# Mutating a minibinder against a DUF4873 domain

The target was a DUF4873 domain-containing protein from an Acidimicrobiia bacterium.

Target sequence: MSYQGYVRVIGEGGNILDVVEASLGAIDHPGHRWGGTMIVWSGGALDGKTMMVDLEVPGSFRAPALILPGPVSGKQRQVSVLGSGDSPFGS

Starting binder sequence: SSDLEEIKHILARLLYKYGFWARSIKEEGDKIKAEAEKDDDDEPSHVVVTQFISPSNGNISYSFVDVPEDDQKILKEVLEELEEKLKEEEEEEQ

Folding the sequences together gives this model.
Amino acid sequence: MSYQGYVRVIGEGGNILDVVEASLGAIDHPGHRWGGTMIVWSGGALDGKTMMVDLEVPGSFRAPALILPGPVSGKQRQVSVLGSGDSPFGS
Amino acid sequence: SSDLEEIKHILARLLYKYGFWARSIKEEGDKIKAEAEKDDDDEPSHVVVTQFISPSNGNISYSFVDVPEDDQKILKEVLEELEEKLKEEEEEEQ
């Protein structure tokens, strides 16, 4: 199962940090059943940071994830997503 | 150019600000089509944003498809704010 679309990225205080495009799916990684990538903008709240966030997908629960900065391309940065617990997109 | 992806990003954030969830924002020919629903409403709304950015003045033309009148009022505010942000970028480029 996979999800391609917009997600809300929520920080520690429950505050929205950004709304970004993501490509999420099942992954084979110790401790993580789902993950993928997000595209963030240079200079934004998510740029260049390794942090724990909650990701919200339309019509589903907020799911914890670790995000890790990846390569920069122009004004955008790819960010890796390692989700925790159950997938929030059609598990 | 990169402007189209930036427009999609700004629009997604503005839709959230005004109580909508963007289900999709896609390029269709020379237009952006956005489909959204209300965040806290059982009645889904679809917003079709037909948009052409004039490089010289940043004006946006748009149309709505099957959008209730009250939602149209809110979405016009979204699109006005989008237009303001795009005009700011054009002024910086000149």
């Amino acid at each position: 199962m996979s999800y391609q679309g917009y997600v809300r990225v929520i920080g520690e205080g429950g505050n929205i940090l950004d709304v970004v495009e993501a490509s999420l799916g099942a992954i084979d990684h110790p401790g993580h059943r789902w993950g993928g990538t997000m595209i963030v903008w240079s200079g934004g709240a998510l740029d260049g940071k390794t942090m724990m966030v909650d990701l919200e997908v339309p019509g589903s629960f907020r799911a914890p994830a670790l995000i890790l900065p990846g390569p920069v391309s122009g004004k955008q940065r790819q960010v890796s997503v390692l989700g925790s617990g159950d997938s929030p997109f059609g598990s | 150019s990169s402007d189209l992806e930036e427009i999609k990003h700004i629009l997604a954030r503005l839709l959230y600000k005004y109580g909508f969830w963007a289900r999709s924002i896609k390029e269709e020919g020379d237009k952006i089509k956005a489909e959204a629903e209300k965040d806290d409403d059982d009645e889904p709304s679809h917003v079709v944003v037909t948009q052409f950015i004039s490089p010289s003045n940043g004006n946006i033309s748009y149309s709505f498809v099957d959008v209730p009148e009250d939602d149209q009022k809110i979405l016009k505010e979204v699109l006005e704010e989008l237009e303001e942000k795009l005009k700011e970028e054009e002024e910086e480029e000149q």

All structures and binding effects here are computed estimates that only experiments could confirm.

1. Ala12Met was predicted to be highly detrimental to binding relative to the running best, the starting design. Ala12, in the binder's first helix, rested against target Tyr6, whereas the mutant could not be placed reliably on the target. The space there was probably too shallow for methionine.

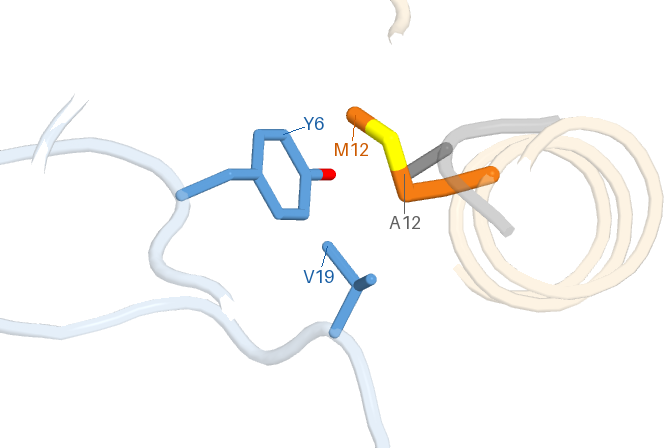
Ala12Met beside target Tyr6 and Val19, with the old side chain gray, the new one orange and target residues blue. Throughout, dashed lines are the polar contacts of just the one model drawn; the description keeps to bonds found in a majority of the models.

2. Lys8Val likely made the binder looser than the running best. Lys8, in the same helix, only grazed target Tyr6 and Glu21, yet the mutant had no dependable binding arrangement. Valine may have cost both a loose attraction to Glu21 and some helix stability, since its branched side chain suits helices poorly.

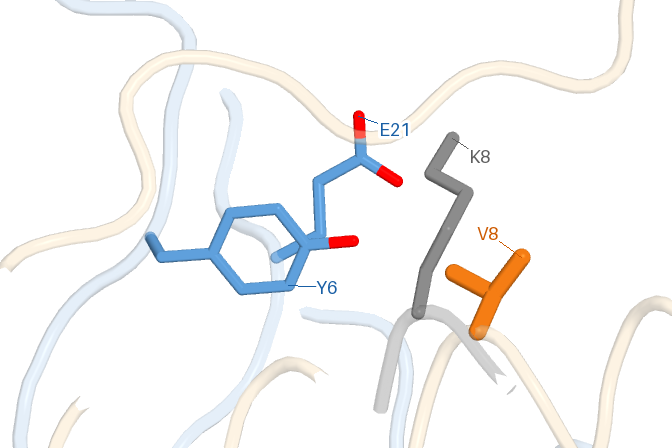
Lys8Val with target Tyr6 and Glu21.

3. The Glu5Phe variant was expected to bind about as well as the running best. Binder Glu5 lay against target Trp41, near the like charge of Glu21. Phenylalanine removed that charge and touched target Ile39, Trp41 and Gln76. Binder Ala22 also reached target Tyr6, but binder His9 lost its hydrogen bond to Trp41, so gains and losses may have cancelled. The mutation was not kept.

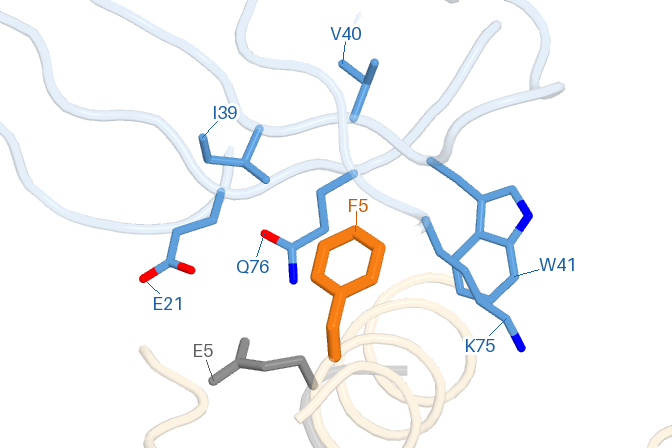
Glu5Phe with target Glu21, Ile39, Trp41 and Gln76.

4. For Glu6Met/Phe20Glu, the computed outcome was strongly negative for binding. Binder Glu6 had leaned on target Trp41 and formed a salt bridge with Lys75, while Phe20, in the binder's first strand, hydrogen-bonded through its backbone to target Arg8. No credible complex emerged. Methionine could not form the salt bridge, and glutamate replaced a ring that may have steadied the strand, but their effects could not be separated.

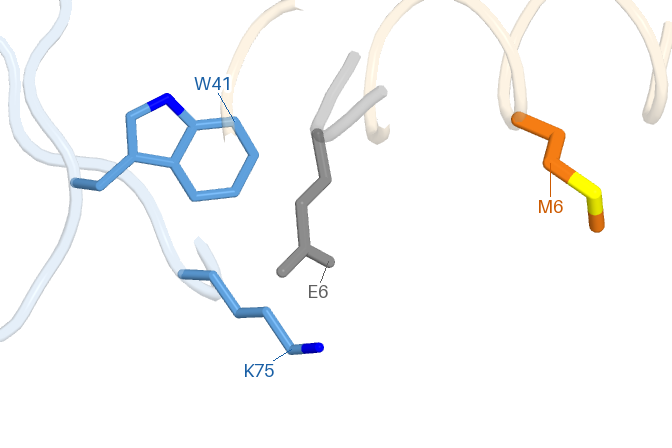
Glu6Met, with the variant laid onto the earlier design's pose, beside target Trp41 and Lys75.

5. Tyr16Arg/Phe20Gln probably impaired binding severely, according to the prediction. Tyr16, in the binder's first helix, had nestled against target Arg8, Ile16 and Val19, and binder Phe20 had supplied its backbone bond to Arg8. The mutant's placement was uncertain. An arginine facing Arg8 could have been repelled, although the glutamine might also have contributed.

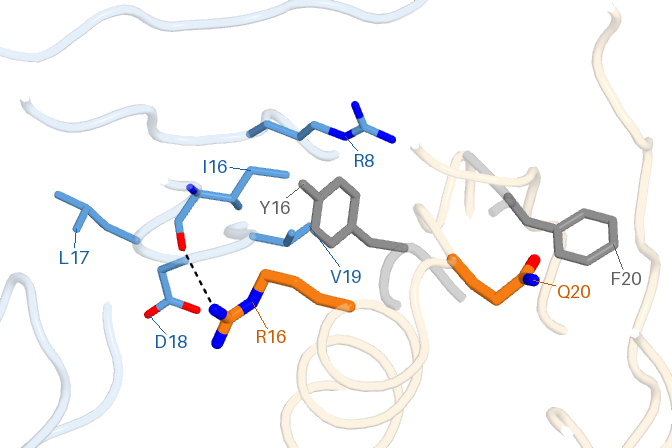
Tyr16Arg/Phe20Gln with target Arg8, Ile16 and Val19.

6. Put simply, Glu5Pro/His9Arg was predicted to make the binder stick much less tightly. Binder Glu5 and His9 had both touched target Trp41, and His9 also hydrogen-bonded to target Asp18, Trp41 and the backbone of Val19. The pair left no trustworthy complex. Arginine could hardly copy the geometry of histidine's compact ring, and proline may have disturbed the helix, so either could have been responsible.

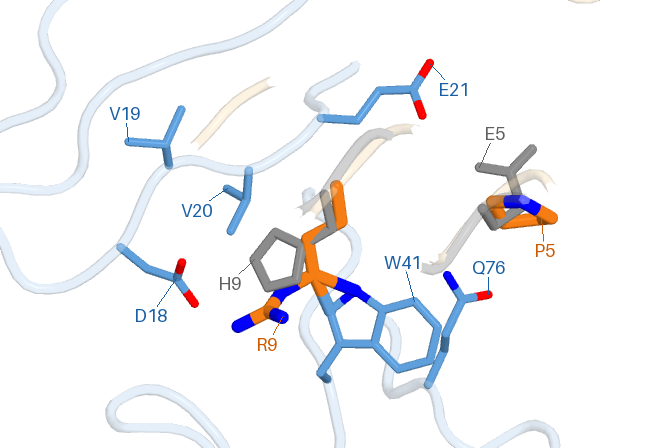
Glu5Pro/His9Arg with target Asp18, Val19, Glu21 and Trp41.

7. Ile25Val was predicted to be detrimental to binding relative to the running best. Ile25, in the binder's first strand, sat against target Tyr6, and with valine the binding arrangement became uncertain. Valine is just one carbon smaller, which suggested that isoleucine's extra bulk helped seat this strand.

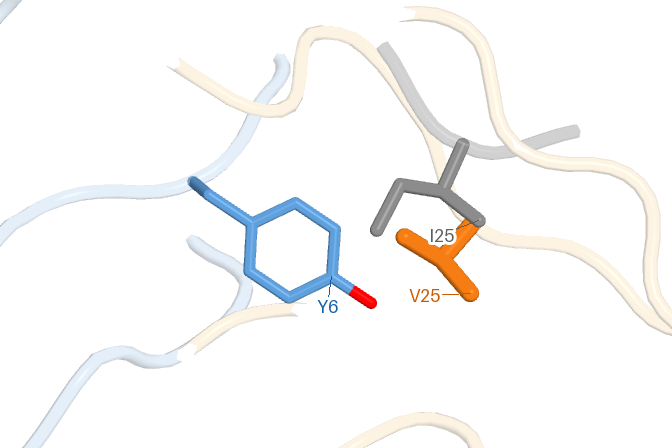
Ile25Val with target Tyr6.

8. Tyr16Arg likely made the binder far looser than the running best. Tyrosine's contacts with target Arg8, Ile16 and Val19 again gave way to an unreliable complex. This mutation alone was therefore enough to produce a loss like that of candidate 5, plausibly by putting positive charge beside Arg8 and two hydrophobic side chains.

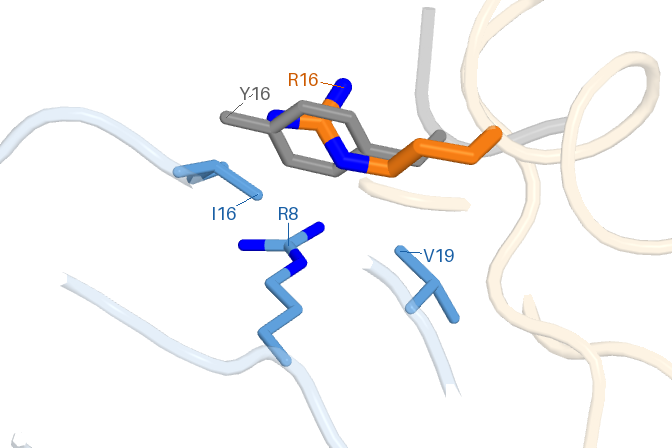
Tyr16Arg with target Arg8, Ile16 and Val19.

9. The Lys8Ala/Tyr16Lys variant was expected to be much less able to bind. It gave up binder Lys8's glancing contacts with target Tyr6 and Glu21 along with the tyrosine's packing, and found no convincing placement. The result fitted repulsion between the new lysine and target Arg8, but replacing Lys8 had also been costly in candidate 2.

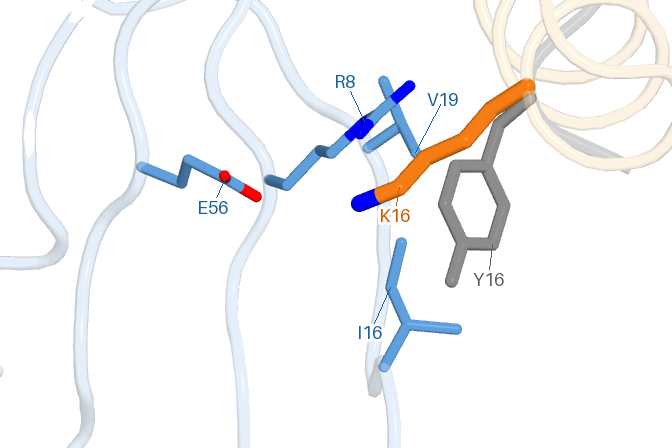
Tyr16Lys, with the variant laid onto the earlier design's pose, beside target Arg8, Ile16, Val19 and Glu56.

10. For Trp21Ala/Glu37Ile, the computed outcome was positive for binding. Trp21, in the binder's first strand, had spread across target Arg8, Glu56, Val57 and Pro58, whereas alanine touched only Pro58. In the second strand, Glu37 had made no lasting target contact, but isoleucine also met Pro58, a suitably nonpolar partner.

Elsewhere, binder Ala12 reached target Val19, Ala22 reached Tyr6, and Arg23 formed a backbone-to-backbone hydrogen bond with Tyr6. Removing the bulky ring may have let the strands pair, though neither mutation was tested alone. Both were carried forward in the new running best.

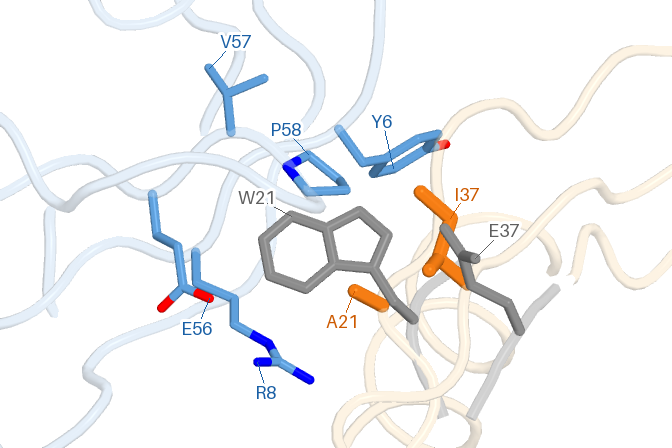
Trp21Ala/Glu37Ile with target Tyr6, Arg8, Glu56, Val57 and Pro58.

11. Ser24Thr probably improved binding, going by the prediction. Ser24, in the binder's first strand, had skimmed target Tyr6, and threonine lightly brushed both Gln4 and Tyr6. Such faint contacts explained little, but threonine's preference for strands may have firmed up the segment pairing with the target. It joined the running best.

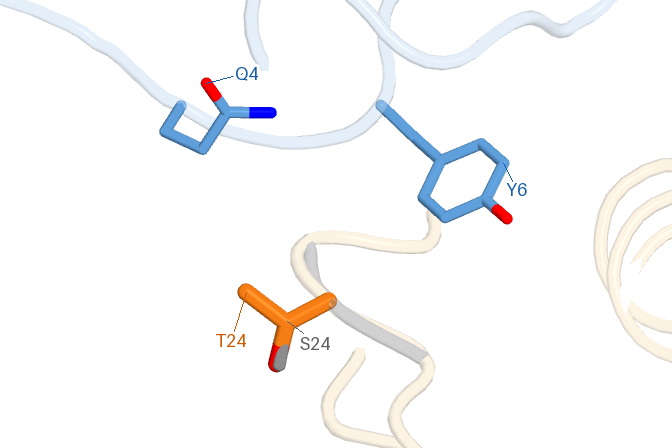
Ser24Thr with target Gln4 and Tyr6.

12. Asp3Ile/Ile25Val was predicted to make the binder stick far less tightly. Binder position 3, in a loop, had no persistent target contact either way, and Val25 still touched target Tyr6. However, binder Glu6 lost its salt bridge to target Lys75, Ala12 its contact with Val19, and Phe20 its backbone bond to Arg8. Candidate 7 made valine the natural suspect, without clearing Asp3Ile.

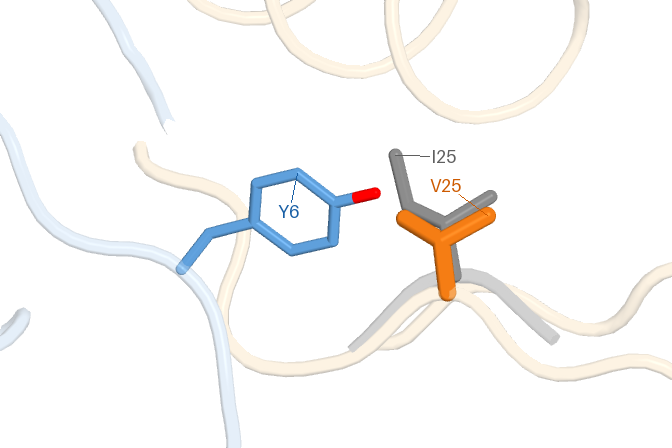
Ile25Val with target Tyr6.

13. Glu5Arg/Glu6Lys was predicted to be detrimental to binding relative to the running best. Binder Arg5 exchanged glutamate's contact with target Trp41, and its unfavorable proximity to Glu21, for a hydrogen bond to Gln76. Binder Lys6 still lay against Trp41 but could not form a salt bridge with target Lys75. That charge reversal was a plausible cause, though it was not isolated.

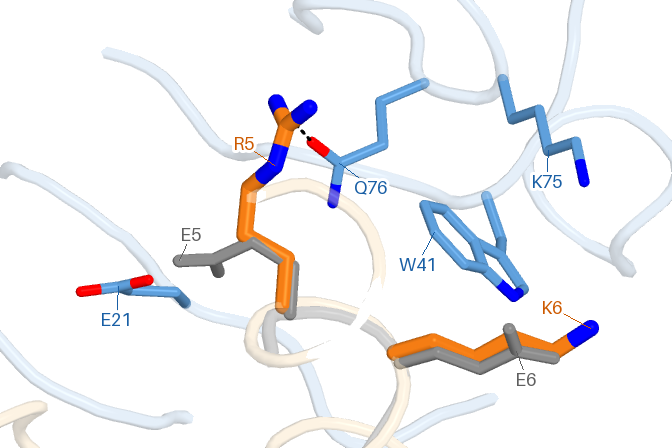
Glu5Arg/Glu6Lys with target Glu21, Trp41, Lys75 and Gln76.

14. Tyr16Ser likely made the binder tighter than the running best. Tyrosine's packing against target Arg8, Ile16 and Val19 was replaced by hydrogen bonding to Arg8 through both the serine's backbone and its side chain, while binder Phe20 lost its own bond to Arg8. A small, neutral hydroxyl apparently suited Arg8 better than a ring or the positive side chains tried earlier. Serine was carried forward.

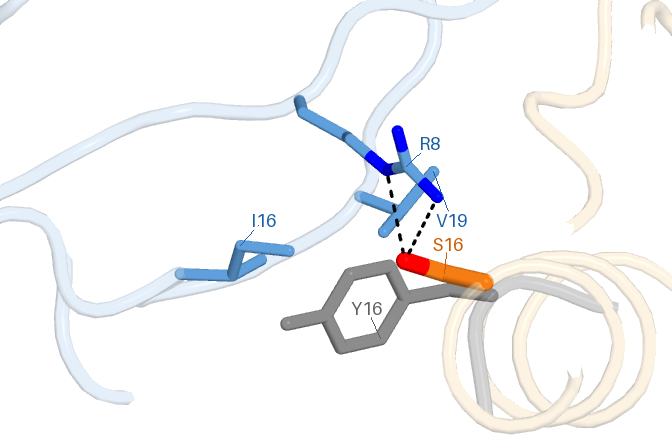
Tyr16Ser with target Arg8, Ile16 and Val19.

15. The Ser16Trp/Arg23Met variant was expected to be less able to bind. Tryptophan covered target Ile16 and Val19 but gave up serine's bonds to Arg8. Binder Met23 preserved arginine's backbone bond to target Tyr6 and its contact with Pro58.

Elsewhere, binder Lys8 gained a salt bridge to target Glu21, His9 bonded to the backbone of Val19 and Phe20 bonded to Arg8 again, while Ala12 lost contact with Val19. The gains evidently fell short. Losing the serine seemed the likelier cause, although methionine could have contributed.

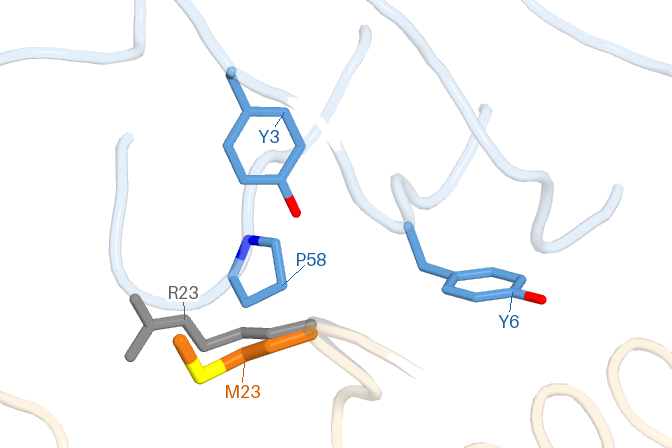
Arg23Met with target Tyr3, Tyr6 and Pro58.

16. For Asp42Gln, the computed outcome was essentially flat for binding. Neither residue at this binder loop position engaged the target consistently, so removing the charge presumably changed little at the interface. The running best kept aspartate.

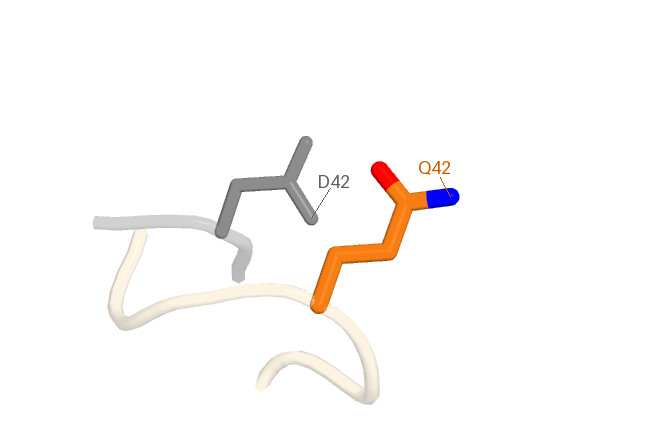
Asp42Gln, with the old binder laid onto the new pose and no target residue close enough to be drawn.

17. Arg23Ile probably impaired binding greatly, as modelled. Binder Arg23 had paired its backbone with target Tyr6 and lain against Pro58, but the isoleucine variant could not be positioned with any certainty. Isoleucine usually suits strands, yet methionine had preserved both contacts, so this site may have needed a long, flexible side chain without branching near the backbone.

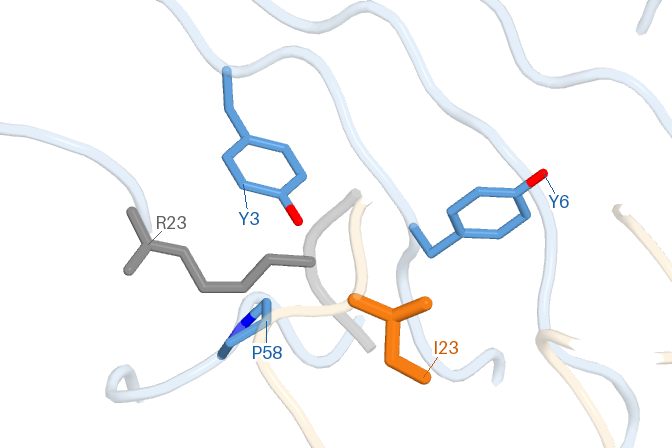
Arg23Ile with target Tyr3, Tyr6 and Pro58.

18. Ala22Pro was predicted to leave the binder sticking about as tightly as before. In the binder's first strand, proline kept alanine's contact with target Tyr6 and added Val19, while binder Lys8 gained a salt bridge to target Glu21. Proline's constraint on the strand may have offset these additions, and it was not adopted.

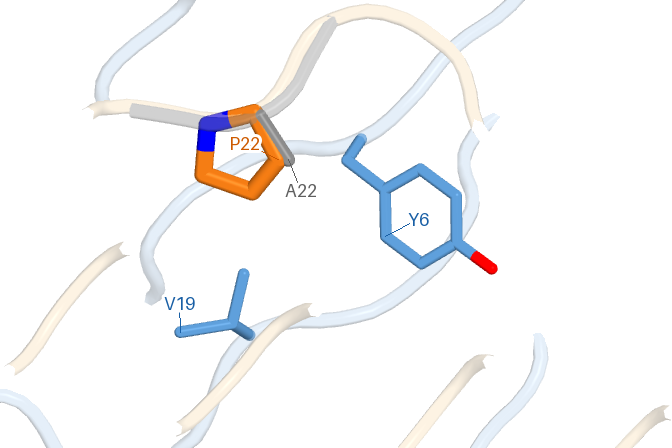
Ala22Pro with target Tyr6 and Val19.

19. Arg13Lys was predicted to be roughly neutral for binding relative to the running best. In the binder's first helix, arginine's salt bridge to target Asp18 gave way to lysine resting against target Val19. The new contact may have compensated, or the bridge may have contributed little. Arginine was retained.

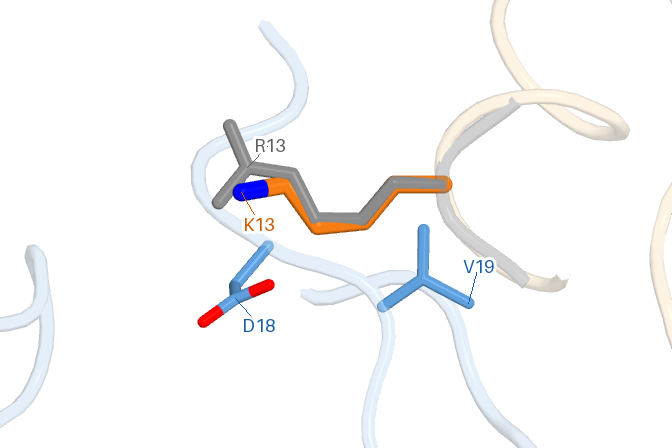
Arg13Lys with target Asp18 and Val19.

The best design overall was candidate 14, which carried Tyr16Ser/Trp21Ala/Ser24Thr/Glu37Ile. It was predicted to bind far better than the starting design, with a confidently modelled interface.

Final binder sequence: SSDLEEIKHILARLLSKYGFAARTIKEEGDKIKAEAIKDDDDEPSHVVVTQFISPSNGNISYSFVDVPEDDQKILKEVLEELEEKLKEEEEEEQ

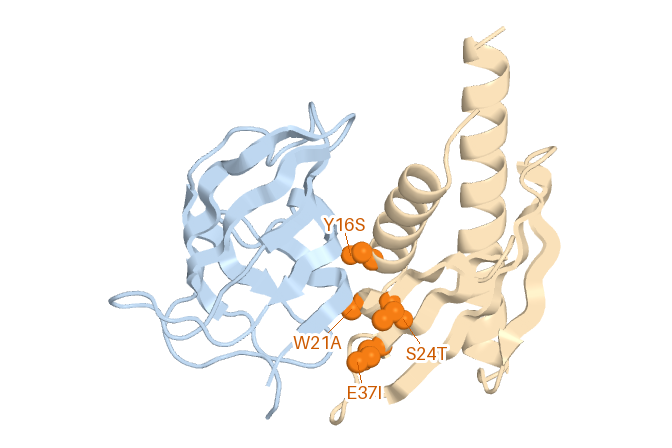
The whole final complex, with the target pale blue, the binder pale orange and side chains that differ from the start shown as orange spheres.

Along the binder's helix, the predictions favored keeping Glu6 against target Trp41 and Lys75, and His9 bonded to Asp18 and Trp41, though both were only mutated in pairs. They also favored Lys8 near target Glu21, a small Ala12 against Tyr6 and Val19, and a small hydrogen-bonding Ser16 at Arg8, which also formed a salt bridge with binder Asp39.

Along the binder's strands, they favored Ala21 together with hydrophobic Ile37 at target Pro58, a long Arg23 pairing its backbone with Tyr6, strand-forming Thr24, and Ile25 against Tyr6. Binder positions 5, 13, 22 and 42 each tolerated a replacement without predicted gain.

The predictions argued against bulk at binder position 12, positive charge at 16, valine at 8 or 25, and isoleucine at 23. More tentatively, they discouraged a large ring at 16 or 21 and the loss of negative charge at 6.